# Mutating a nanobody against a PqqD family chaperone

The surface that the nanobody covered had a stretch of exposed strand, a hydrophobic hollow between helices, and several charged side chains around the rim. It belonged to a lasso peptide biosynthesis PqqD family chaperone from Exiguobacterium.

Target sequence, possibly a single domain: MMETLKANRKFLRKEDILASEMDGELVMMSVTQGKYFSIGQSGVAIWGLLDQERTITELVHLLQERYEVDEETCRTEVTRFIELLVQKELVEVK

Starting nanobody (VHH): QVQLQESGGGLVAAGGSLRLSCAASGNISRIYTMGWYRQAPGKERELVASITTGGTTLYADSVKGRFTISRDNAKNTVYLAMASLKPEDTAVYYCAAWLYSRRPFFLTDLSAPNYWGQGTQVTVSS

Predicted structure:
């Protein structure tokens, strides 16, 4: 677990990622890495919200405006997902 | 463990067609994405096509319009229909599988399959 993903850090999707939505899933290519990725239906909303710099807390609250989810569970799963996106160089830490 | 078994490779004249199959067996309940890579002599292995359980497809630019990937979820089998074959399509074709996560949000890295098949040779003569 990356300790740099604390509540005050902001995250932004990287500009070199080409993405296309198909049937509620997202198919992505990192131009810099020459690699392909996909995000399952539930994660597509998070990718959309990262078009601006946002903290984990901001992401959680925005998801709660759309979905009936428990904050603690949402925070745990969002944090974990953001860690993966950063690890795969799809999202940058600001 | 998952085992992937390819079939359908062979020798074909340019402009011809082949259909590859790949059957998955073993602990297959977690397979989310299946697909095909290929490796031509002297080149790196490259993604050809992938398809999810839900039917979402991705194709490499070099094969769009000529190759079609399809999947029979009941048989855990993926197919690659290859038409208008060119000598440049000559390669060993590998079946690949990626596992889903039980997490509500998950990322699939298509460059890193969890399982590979043994490969099947496709040779396109001029």
């Amino acid at each position: 677990m990356m300790e740099t993903l604390k509540a005050n850090r902001k995250f932004l999707r990287k500009e070199d990622i080409l993405a296309s939505e198909m049937d509620g899933e997202l198919v992505m290519m990192s131009v810099t890495q020459g690699k392909y990725f996909s995000i399952g239906q539930s994660g597509v909303a998070i990718w959309g919200l990262l078009d601006q710099e946002r903290t984990i807390t901001e992401l959680v609250h925005l998801l709660q405006e759309r979905y009936e989810v428990d904050e603690e569970t949402c925070r745990t799963e969002v944090t974990r997902f953001i860690e993966l996106l950063v690890q795969k160089e799809l999202v940058e830490v600001k | 463990q998952v085992q992937l078994q390819e079939s359908g490779g062979g020798l074909v004249a340019a402009g011809g067609s082949l259909r590859l199959s790949c059957a998955a067996s073993g602990n297959i309940s977690r397979i989310y994405t299946m697909g095909w890579y290929r490796q031509a002599p002297g080149k790196e292995r490259e993604l050809v096509a992938s398809i999810t359980t839900g039917g979402t497809t991705l194709y490499a630019d070099s094969v769009k319009g000529r190759f079609t990937i399809s999947r029979d979820n009941a048989k855990n089998t993926v197919y690659l229909a290859m038409a208008s074959l060119k000598p440049e399509d000559t390669a060993v074709y590998y079946c690949a599988a990626w596992l889903y996560s039980r997490r509500p949000f998950f990322l699939t890295d298509l460059s890193a399959p969890n399982y590979w098949g043994q490969g099947t040779q496709v040779t396109v003569s001029s």

All structures were computed, and every verdict on binding was a prediction from a modeled interface, with nothing measured. Residues are numbered sequentially along each chain, without an antibody numbering scheme.

At the start, the binder's CDR3 ran along the target's strand, making backbone hydrogen bonds to Tyr36, Ser38 and the adjoining Gly40, and set its Phe105 between the helices. CDR1 and CDR2 met the target around Met22, Glu25 and Val27. Each round mutated the binder and was compared with the parent, meaning the best design up to that point.

## Round 1: Ser101 to Glu, Pro104 to Phe

Changing Ser101 to Glu and Pro104 to Phe, both in CDR3, raised predicted affinity, and this variant became the parent. Ser101 had made no steady contact, whereas the glutamate formed a salt bridge with target Arg80. Phe104 lay against target Glu77 as the proline had, and added backbone hydrogen bonds to target Ser42 and Glu77. Replacing proline frees a backbone NH, which may have helped, but the two mutations were not tested separately.

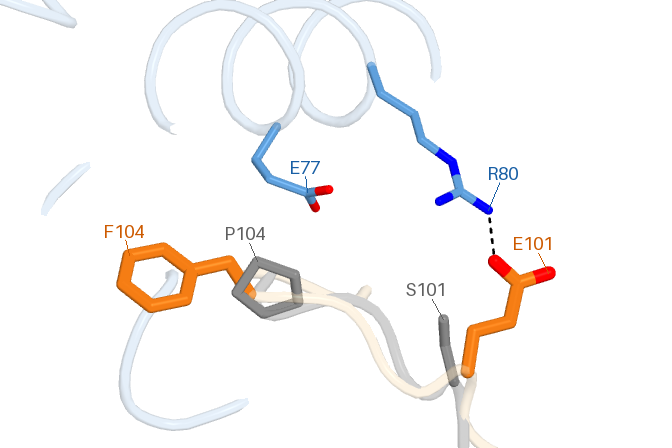
Pro104 to Phe and Ser101 to Glu near target Glu77 and Arg80, with old side chains gray, new ones orange and target residues blue. Here and below, any dashes link polar atoms that lie close in one sampled model; the text follows the consensus of the predictions, so the two can differ.

## Round 2: Thr56 to Asn, Thr108 to Asn, Asp109 to Asn

With Thr56 to Asn in CDR2 and Thr108 to Asn and Asp109 to Asn in CDR3, predicted binding was far weaker. No reliable pose emerged. In the parent, Thr56 had touched target Met22 and hydrogen-bonded to Glu25, Thr108 had paired with the backbone of target Ser38, and Asp109 had formed a salt bridge with target Lys88. Neutral asparagine cannot make that bridge and suits strands less well than threonine, so any of the three could have contributed.

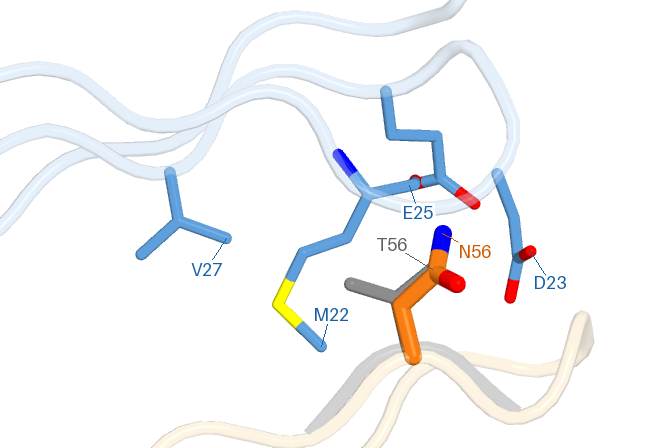
Thr56 to Asn, overlaid on the parent's pose, with target Met22, Asp23, Glu25 and Val27.

## Round 3: Arg102 to Gly

Arg102 to Gly in CDR3 was superior by the score and was carried forward. Neither side chain held a steady contact with the target. Nearby, binder Phe104 settled against target Ser42 and gave up its contacts with Glu77. Glycine may have let the loop bend more comfortably, though the contacts alone did not explain the gain.

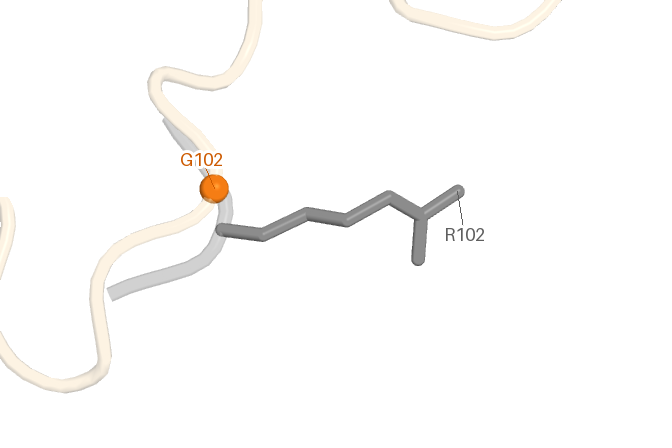
Arg102 to Gly, with no target residue near enough to draw.

## Round 4: Thr52 to Ser, Thr53 to Ile, Ala112 to Ser

Thr52 to Ser and Thr53 to Ile in CDR2, plus Ala112 to Ser in CDR3, left predicted affinity about level, so the parent stayed. Serine preserved the hydroxyl at position 52 and its hydrogen bond to target Glu25, losing only the threonine's packing. Positions 53 and 112 had no lasting target contact before or after.

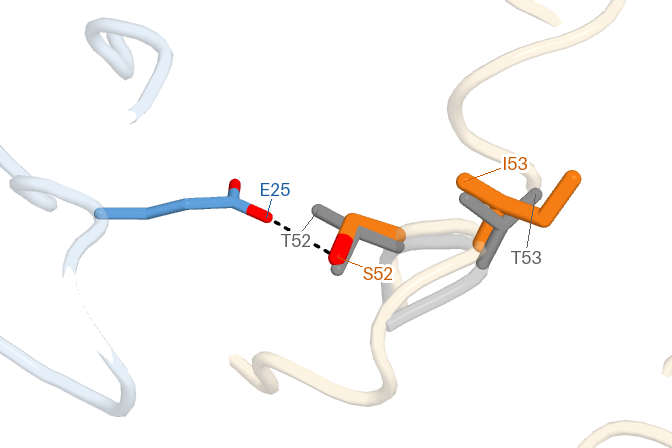
Thr52 to Ser and Thr53 to Ile, shown with target Glu25.

## Round 5: Leu58 to Arg, Phe105 to Tyr

The variant with Leu58 to Arg in CDR2 and Phe105 to Tyr in CDR3 was predicted to bind far more weakly. It could not be placed with confidence. Leu58 had rested on target Val27 and Tyr36, while Phe105 had filled the hollow lined by target Ser42, Gly43, Ile46, Glu77, Val78 and Phe81. Both mutations brought polar groups into largely nonpolar contacts, a plausible cost at either site.

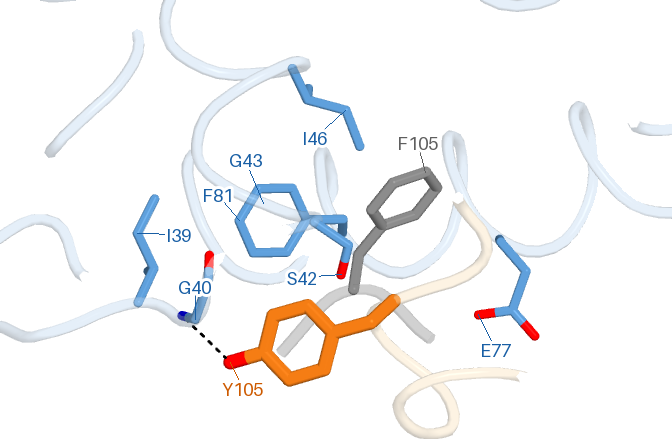
Phe105 to Tyr among target residues including Ser42, Gly43, Ile46, Glu77 and Phe81.

## Round 6: Thr52 to Ser, Phe106 to Leu, Leu110 to Phe

Predicted affinity fell sharply when Thr52 to Ser was combined with Phe106 to Leu and Leu110 to Phe in CDR3. This time Ser52 only grazed target Glu25. Leu106 kept the backbone bond to target Gly40 but lost the ring's packing there. Phe110 kept the leucine's contacts and also reached target Ser38, while the binder's framework Leu47 left target Tyr36. Since Ser52 had been tolerated in round 4, the CDR3 mutations were the likelier cause.

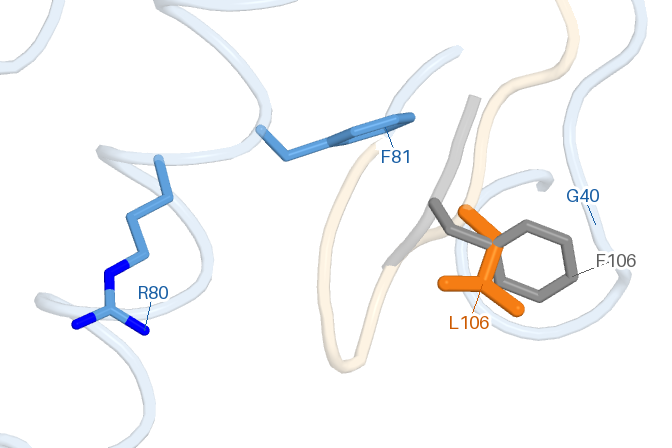
Phe106 to Leu with target Gly40, Arg80 and Phe81.

## Round 7: Leu107 to Phe

Leu107 to Phe in CDR3 proved far inferior by the score. The leucine had nestled among target Phe37, Ile39, Leu84, Leu85, Lys88 and Leu90. The ring kept most of these neighbors, trading Leu84 for Phe81, but binder Arg103 lost its contacts with target Glu77 and Arg80. The larger, flatter side chain may have fitted only by shifting the loop.

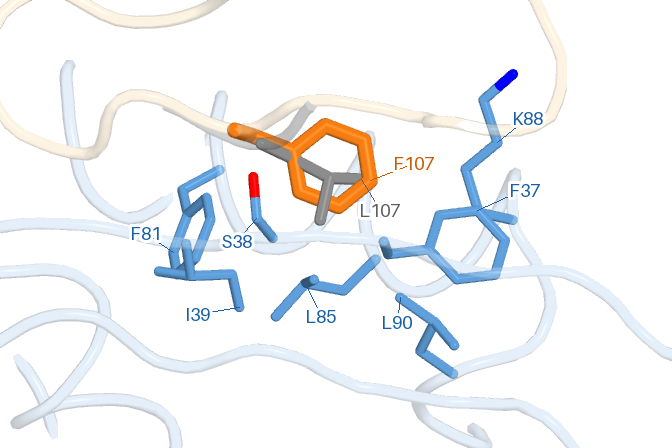
Leu107 to Phe amid target residues including Phe37, Ile39, Phe81, Leu85, Lys88 and Leu90.

## Round 8: Asp109 to Phe

Mutating Asp109 to Phe in CDR3 made predicted binding much weaker. The model found no dependable pose. Aspartate had lain against target Phe37 and paired with the charge of Lys88, which a phenyl ring cannot do. Together with round 2, this suggested a preference for an acid here, although the added bulk could also have mattered.

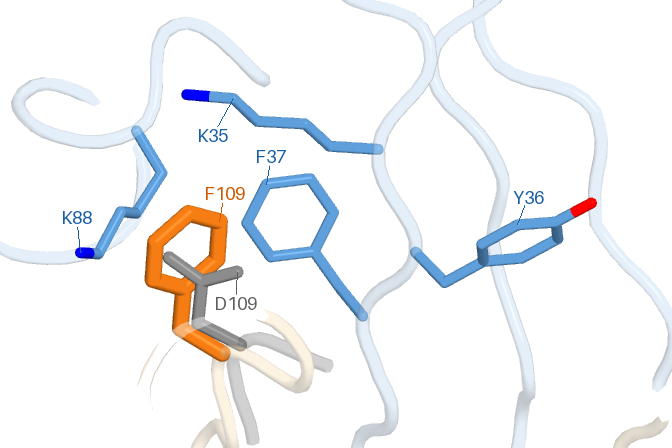
Asp109 to Phe beside target Lys35, Tyr36, Phe37 and Lys88.

## Round 9: Ile28 to Thr, Asn114 to Asp

After Ile28 to Thr in CDR1 and Asn114 to Asp in CDR3, predicted affinity fell. Neither position touched the target steadily in either design, so the contacts offered no explanation. An indirect effect on loop shape or overall charge was possible.

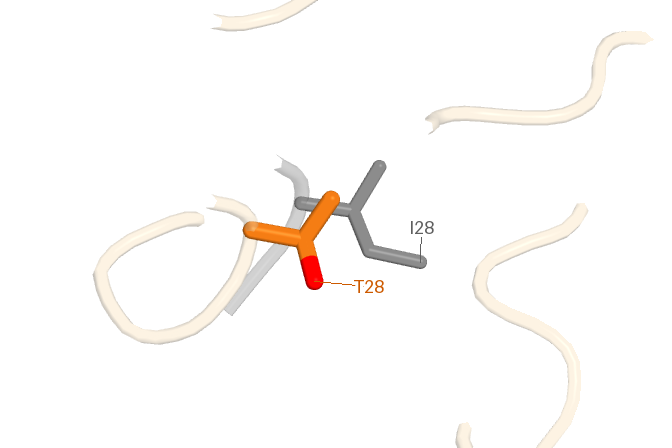
Ile28 to Thr, with no target residue close enough to appear.

## Round 10: Phe104 to Trp

With Phe104 to Trp in CDR3, the nanobody was predicted to bind more weakly. Phenylalanine had leaned on target Ser42. Tryptophan kept the backbone bond to Ser42, added one to Glu77, and lay instead against target Val69, Thr73, Cys74 and Glu77. Meanwhile binder Leu107 lost touch with target Ile39. The wider reach may have come at the expense of how the rest of the loop sat.

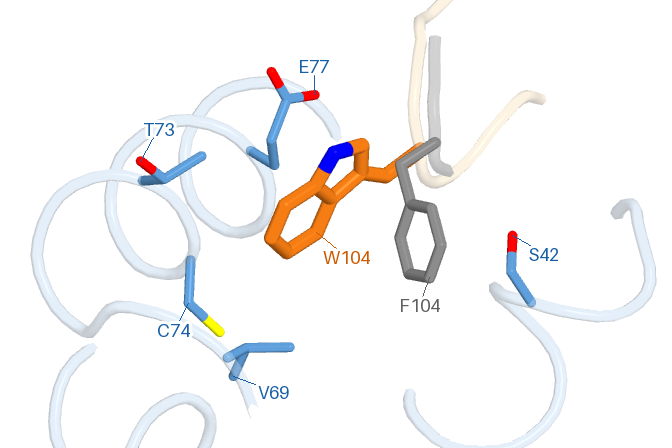
Phe104 to Trp with target Ser42, Val69, Thr73, Cys74 and Glu77.

## Round 11: Phe105 to Arg

Phe105 to Arg in CDR3 sent predicted affinity steeply down. The complex no longer had a trustworthy pose. Phenylalanine had packed against target Ile46, Val78 and Phe81, and burying a charge among such side chains is costly. The nearby target Glu77 apparently could not compensate.

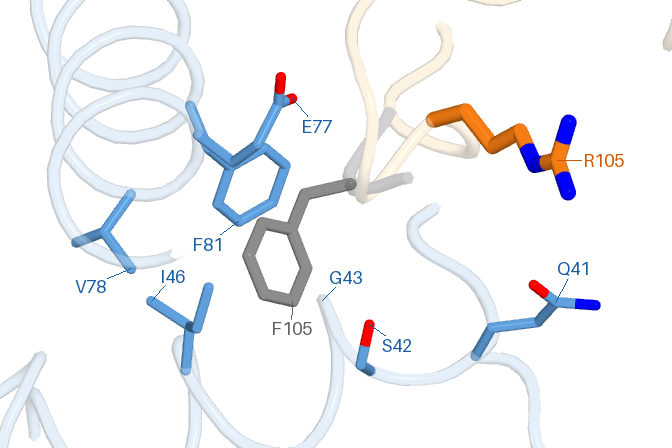
Phe105 to Arg among target residues including Ser42, Ile46, Glu77, Val78 and Phe81.

## Round 12: Thr52 to Gly, Leu58 to Thr, Leu110 to Ile

Thr52 to Gly and Leu58 to Thr in CDR2, along with Leu110 to Ile in CDR3, gave far weaker predicted binding. Glycine removed the hydrogen bond to target Glu25. The shorter Thr58 lost target Tyr36 and only brushed Val27, and binder Leu47 also left Tyr36. Ile110 retained the leucine's contacts, so the CDR2 losses looked the likelier cause, though none was isolated.

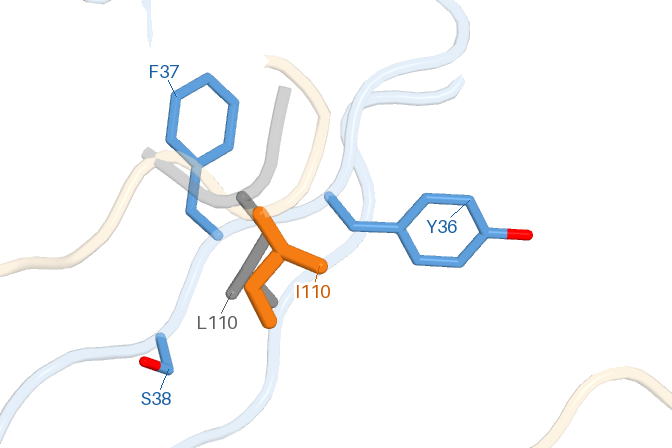
Leu110 to Ile against target Tyr36, Phe37 and Ser38.

## Round 13: Phe105 to Trp, Thr108 to Trp

The CDR3 pair Phe105 to Trp and Thr108 to Trp scored as far inferior to the parent. Its placement on the target was uncertain. Tryptophan may have been too large for the hollow that Phe105 had occupied, or may have disturbed the backbone pairing of position 108 with target Ser38. The effects could not be separated.

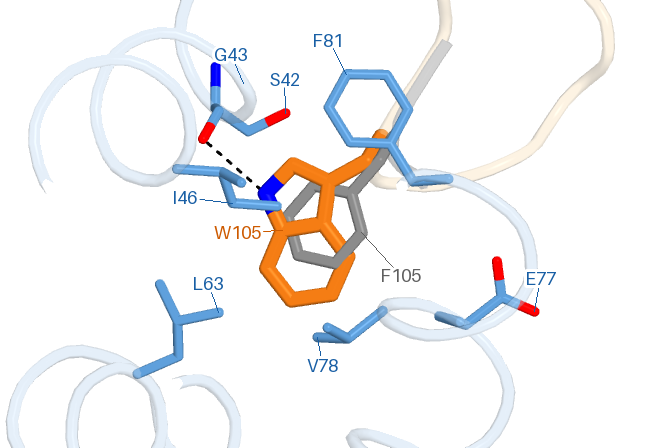
Phe105 to Trp among target residues including Ile46, Leu63, Val78 and Phe81.

## Round 14: Glu101 to Phe, Leu110 to Glu

Predicted binding weakened greatly with Glu101 to Phe and Leu110 to Glu, both in CDR3. No convincing pose was found. In this parent, Glu101 no longer bridged to target Arg80 and only skimmed Leu84, whereas Leu110 lay on target Tyr36 and Phe37. Putting a carboxylate against those rings seemed the more probable problem, but position 101 could not be ruled out.

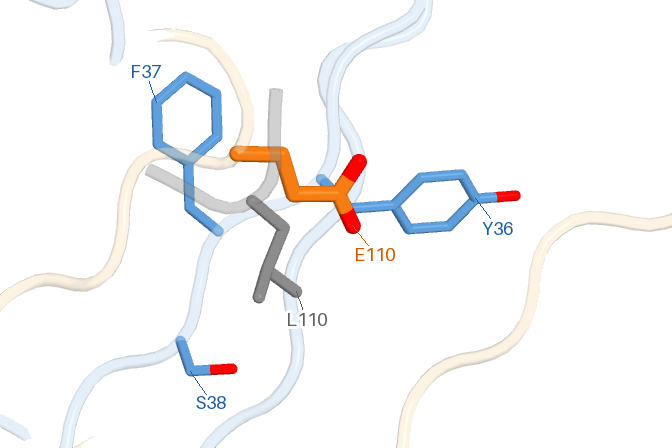
Leu110 to Glu next to target Tyr36, Phe37 and Ser38.

## Round 15: Tyr32 to Lys

Tyr32 to Lys in CDR1 caused a large fall in predicted affinity. Tyrosine had both packed against target Glu25 and hydrogen-bonded to it. Despite its complementary charge, lysine made only glancing contact with target Glu25 and Ser38. Binder Thr52 also lost its packing on Glu25, and Thr56 its bond to the backbone of target Met22, suggesting that the ring had helped organize this corner.

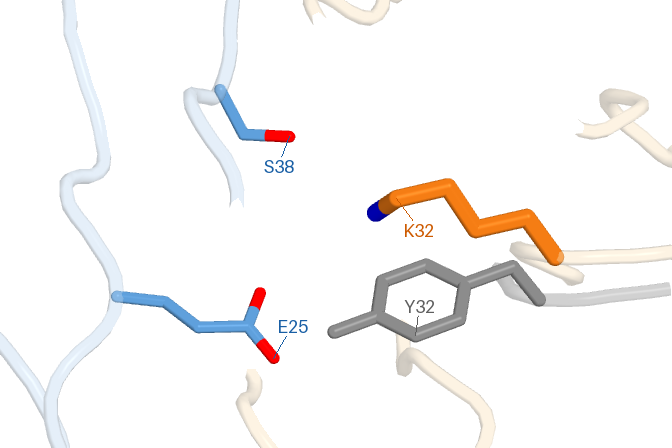
Tyr32 to Lys with target Glu25 and Ser38.

## Round 16: Tyr32 to Gln

Tyr32 to Gln was predicted to bind much more weakly than the parent. Glutamine can donate hydrogen bonds, yet it hardly reached target Glu25. Binder Thr52 again lost its packing there, and Thr56 lost its bonds to target Met22 and Glu25. With both flexible replacements, the missing feature was probably a rigid ring holding a donor in place.

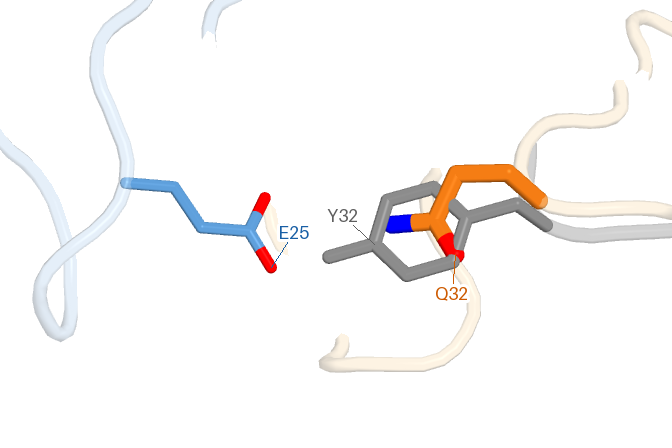
Tyr32 to Gln with target Glu25.

## Round 17: Arg103 to Glu

Arg103 to Glu in CDR3 lowered predicted affinity by a wide margin. Arginine had formed a salt bridge with target Glu77 while lying against the like-charged Arg80. Glutamate scarcely touched either, and binder Phe104 and Leu107 slipped off target Ser42 and Ile39, respectively. Reversing the charge may simply have exchanged repulsion from Arg80 for repulsion from Glu77.

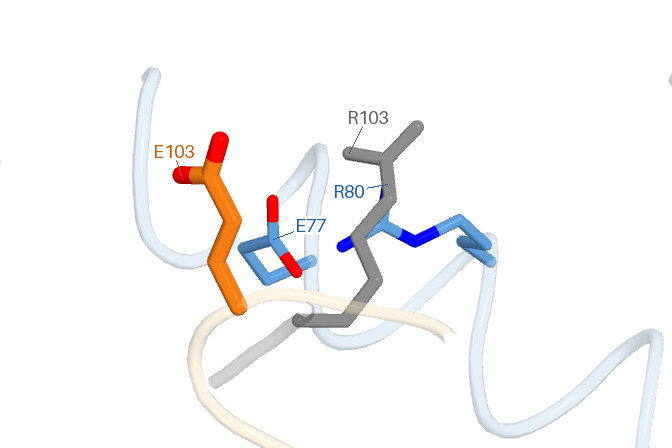
Arg103 to Glu near target Glu77 and Arg80.

## Round 18: Thr53 to Ile, Tyr100 to Pro, Arg103 to Gly

Combining Thr53 to Ile in CDR2 with Tyr100 to Pro and Arg103 to Gly in CDR3 made predicted binding stronger, giving a new parent. Positions 53 and 100 remained without steady target contacts. Gly103 gave up both the bridge to target Glu77 and the like-charge approach to Arg80. Binder Glu101 gained packing on target Leu84 and a salt bridge with Lys88, and Phe104 regained its backbone bond to Glu77, although Leu107 lost target Phe37, Leu85 and Leu90.

The arginine's bridge was therefore dispensable in this combination, which suggested that round 17 had suffered from the added acid. Proline and glycine may have reshaped the loop favorably, but no single mutation could be credited.

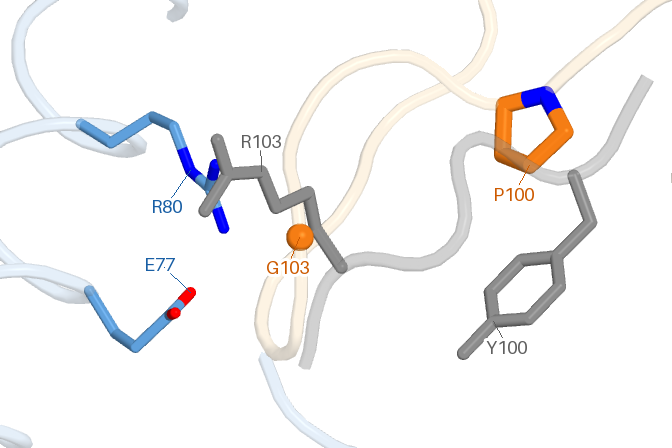
Arg103 to Gly and Tyr100 to Pro, shown with target Glu77 and Arg80.

## Round 19: Leu110 to Arg

Leu110 to Arg in CDR3 was far inferior by the score. Arginine kept the backbone bond and packing with target Tyr36 and added a hydrogen bond to Ser38, but lost the leucine's contact with Phe37. Binder Leu47 left target Tyr36, as it had in the variants with Phe110 and Ile110. Leucine's particular shape, as well as its nonpolar character, may have suited this site.

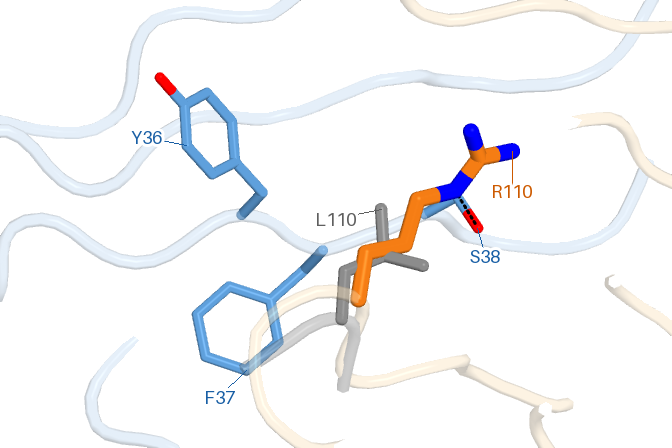
Leu110 to Arg beside target Tyr36, Phe37 and Ser38.

## The best design

The round 18 variant was the best overall, with far stronger predicted binding than the starting nanobody and a confidently modeled interface. It carried Thr53 to Ile, Tyr100 to Pro, Ser101 to Glu, Arg102 to Gly, Arg103 to Gly and Pro104 to Phe.

Final sequence: QVQLQESGGGLVAAGGSLRLSCAASGNISRIYTMGWYRQAPGKERELVASITIGGTTLYADSVKGRFTISRDNAKNTVYLAMASLKPEDTAVYYCAAWLPEGGFFFLTDLSAPNYWGQGTQVTVSS

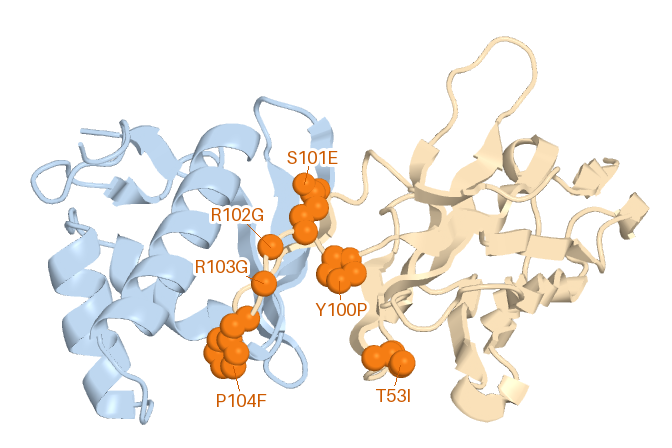
The whole final complex, with the target pale blue, the binder pale orange and side chains that differ from the start as orange spheres.

## What this target wants from a binder

The predictions favored leaving the CDR3 core intact. That meant Phe105 in the hollow by target Ile46, Val78 and Phe81, Leu107 against target Ile39 and Leu84, Asp109 paired with target Lys88, and Leu110 on target Tyr36 and Phe37. Binder Phe106, Thr108 and Leu110 supplied the backbone hydrogen bonds along the target's strand edge.

Around target Glu25, the models preferred the binder's Tyr32, supported by hydroxyls at positions 52 and 56. Binder Leu47 and Leu58 provided nonpolar cover for target Tyr36, although the evidence for these supporting residues came from contacts and combined mutations.

The predicted gains centered on binder positions 100 to 104, where the favored combination was a proline, an acid, two glycines and a phenylalanine. The predictions argued against larger side chains at 104 and 107, a positive charge at 105 or 110, an acid at 103, and replacing Tyr32 or Asp109, even when a substitution added new contacts.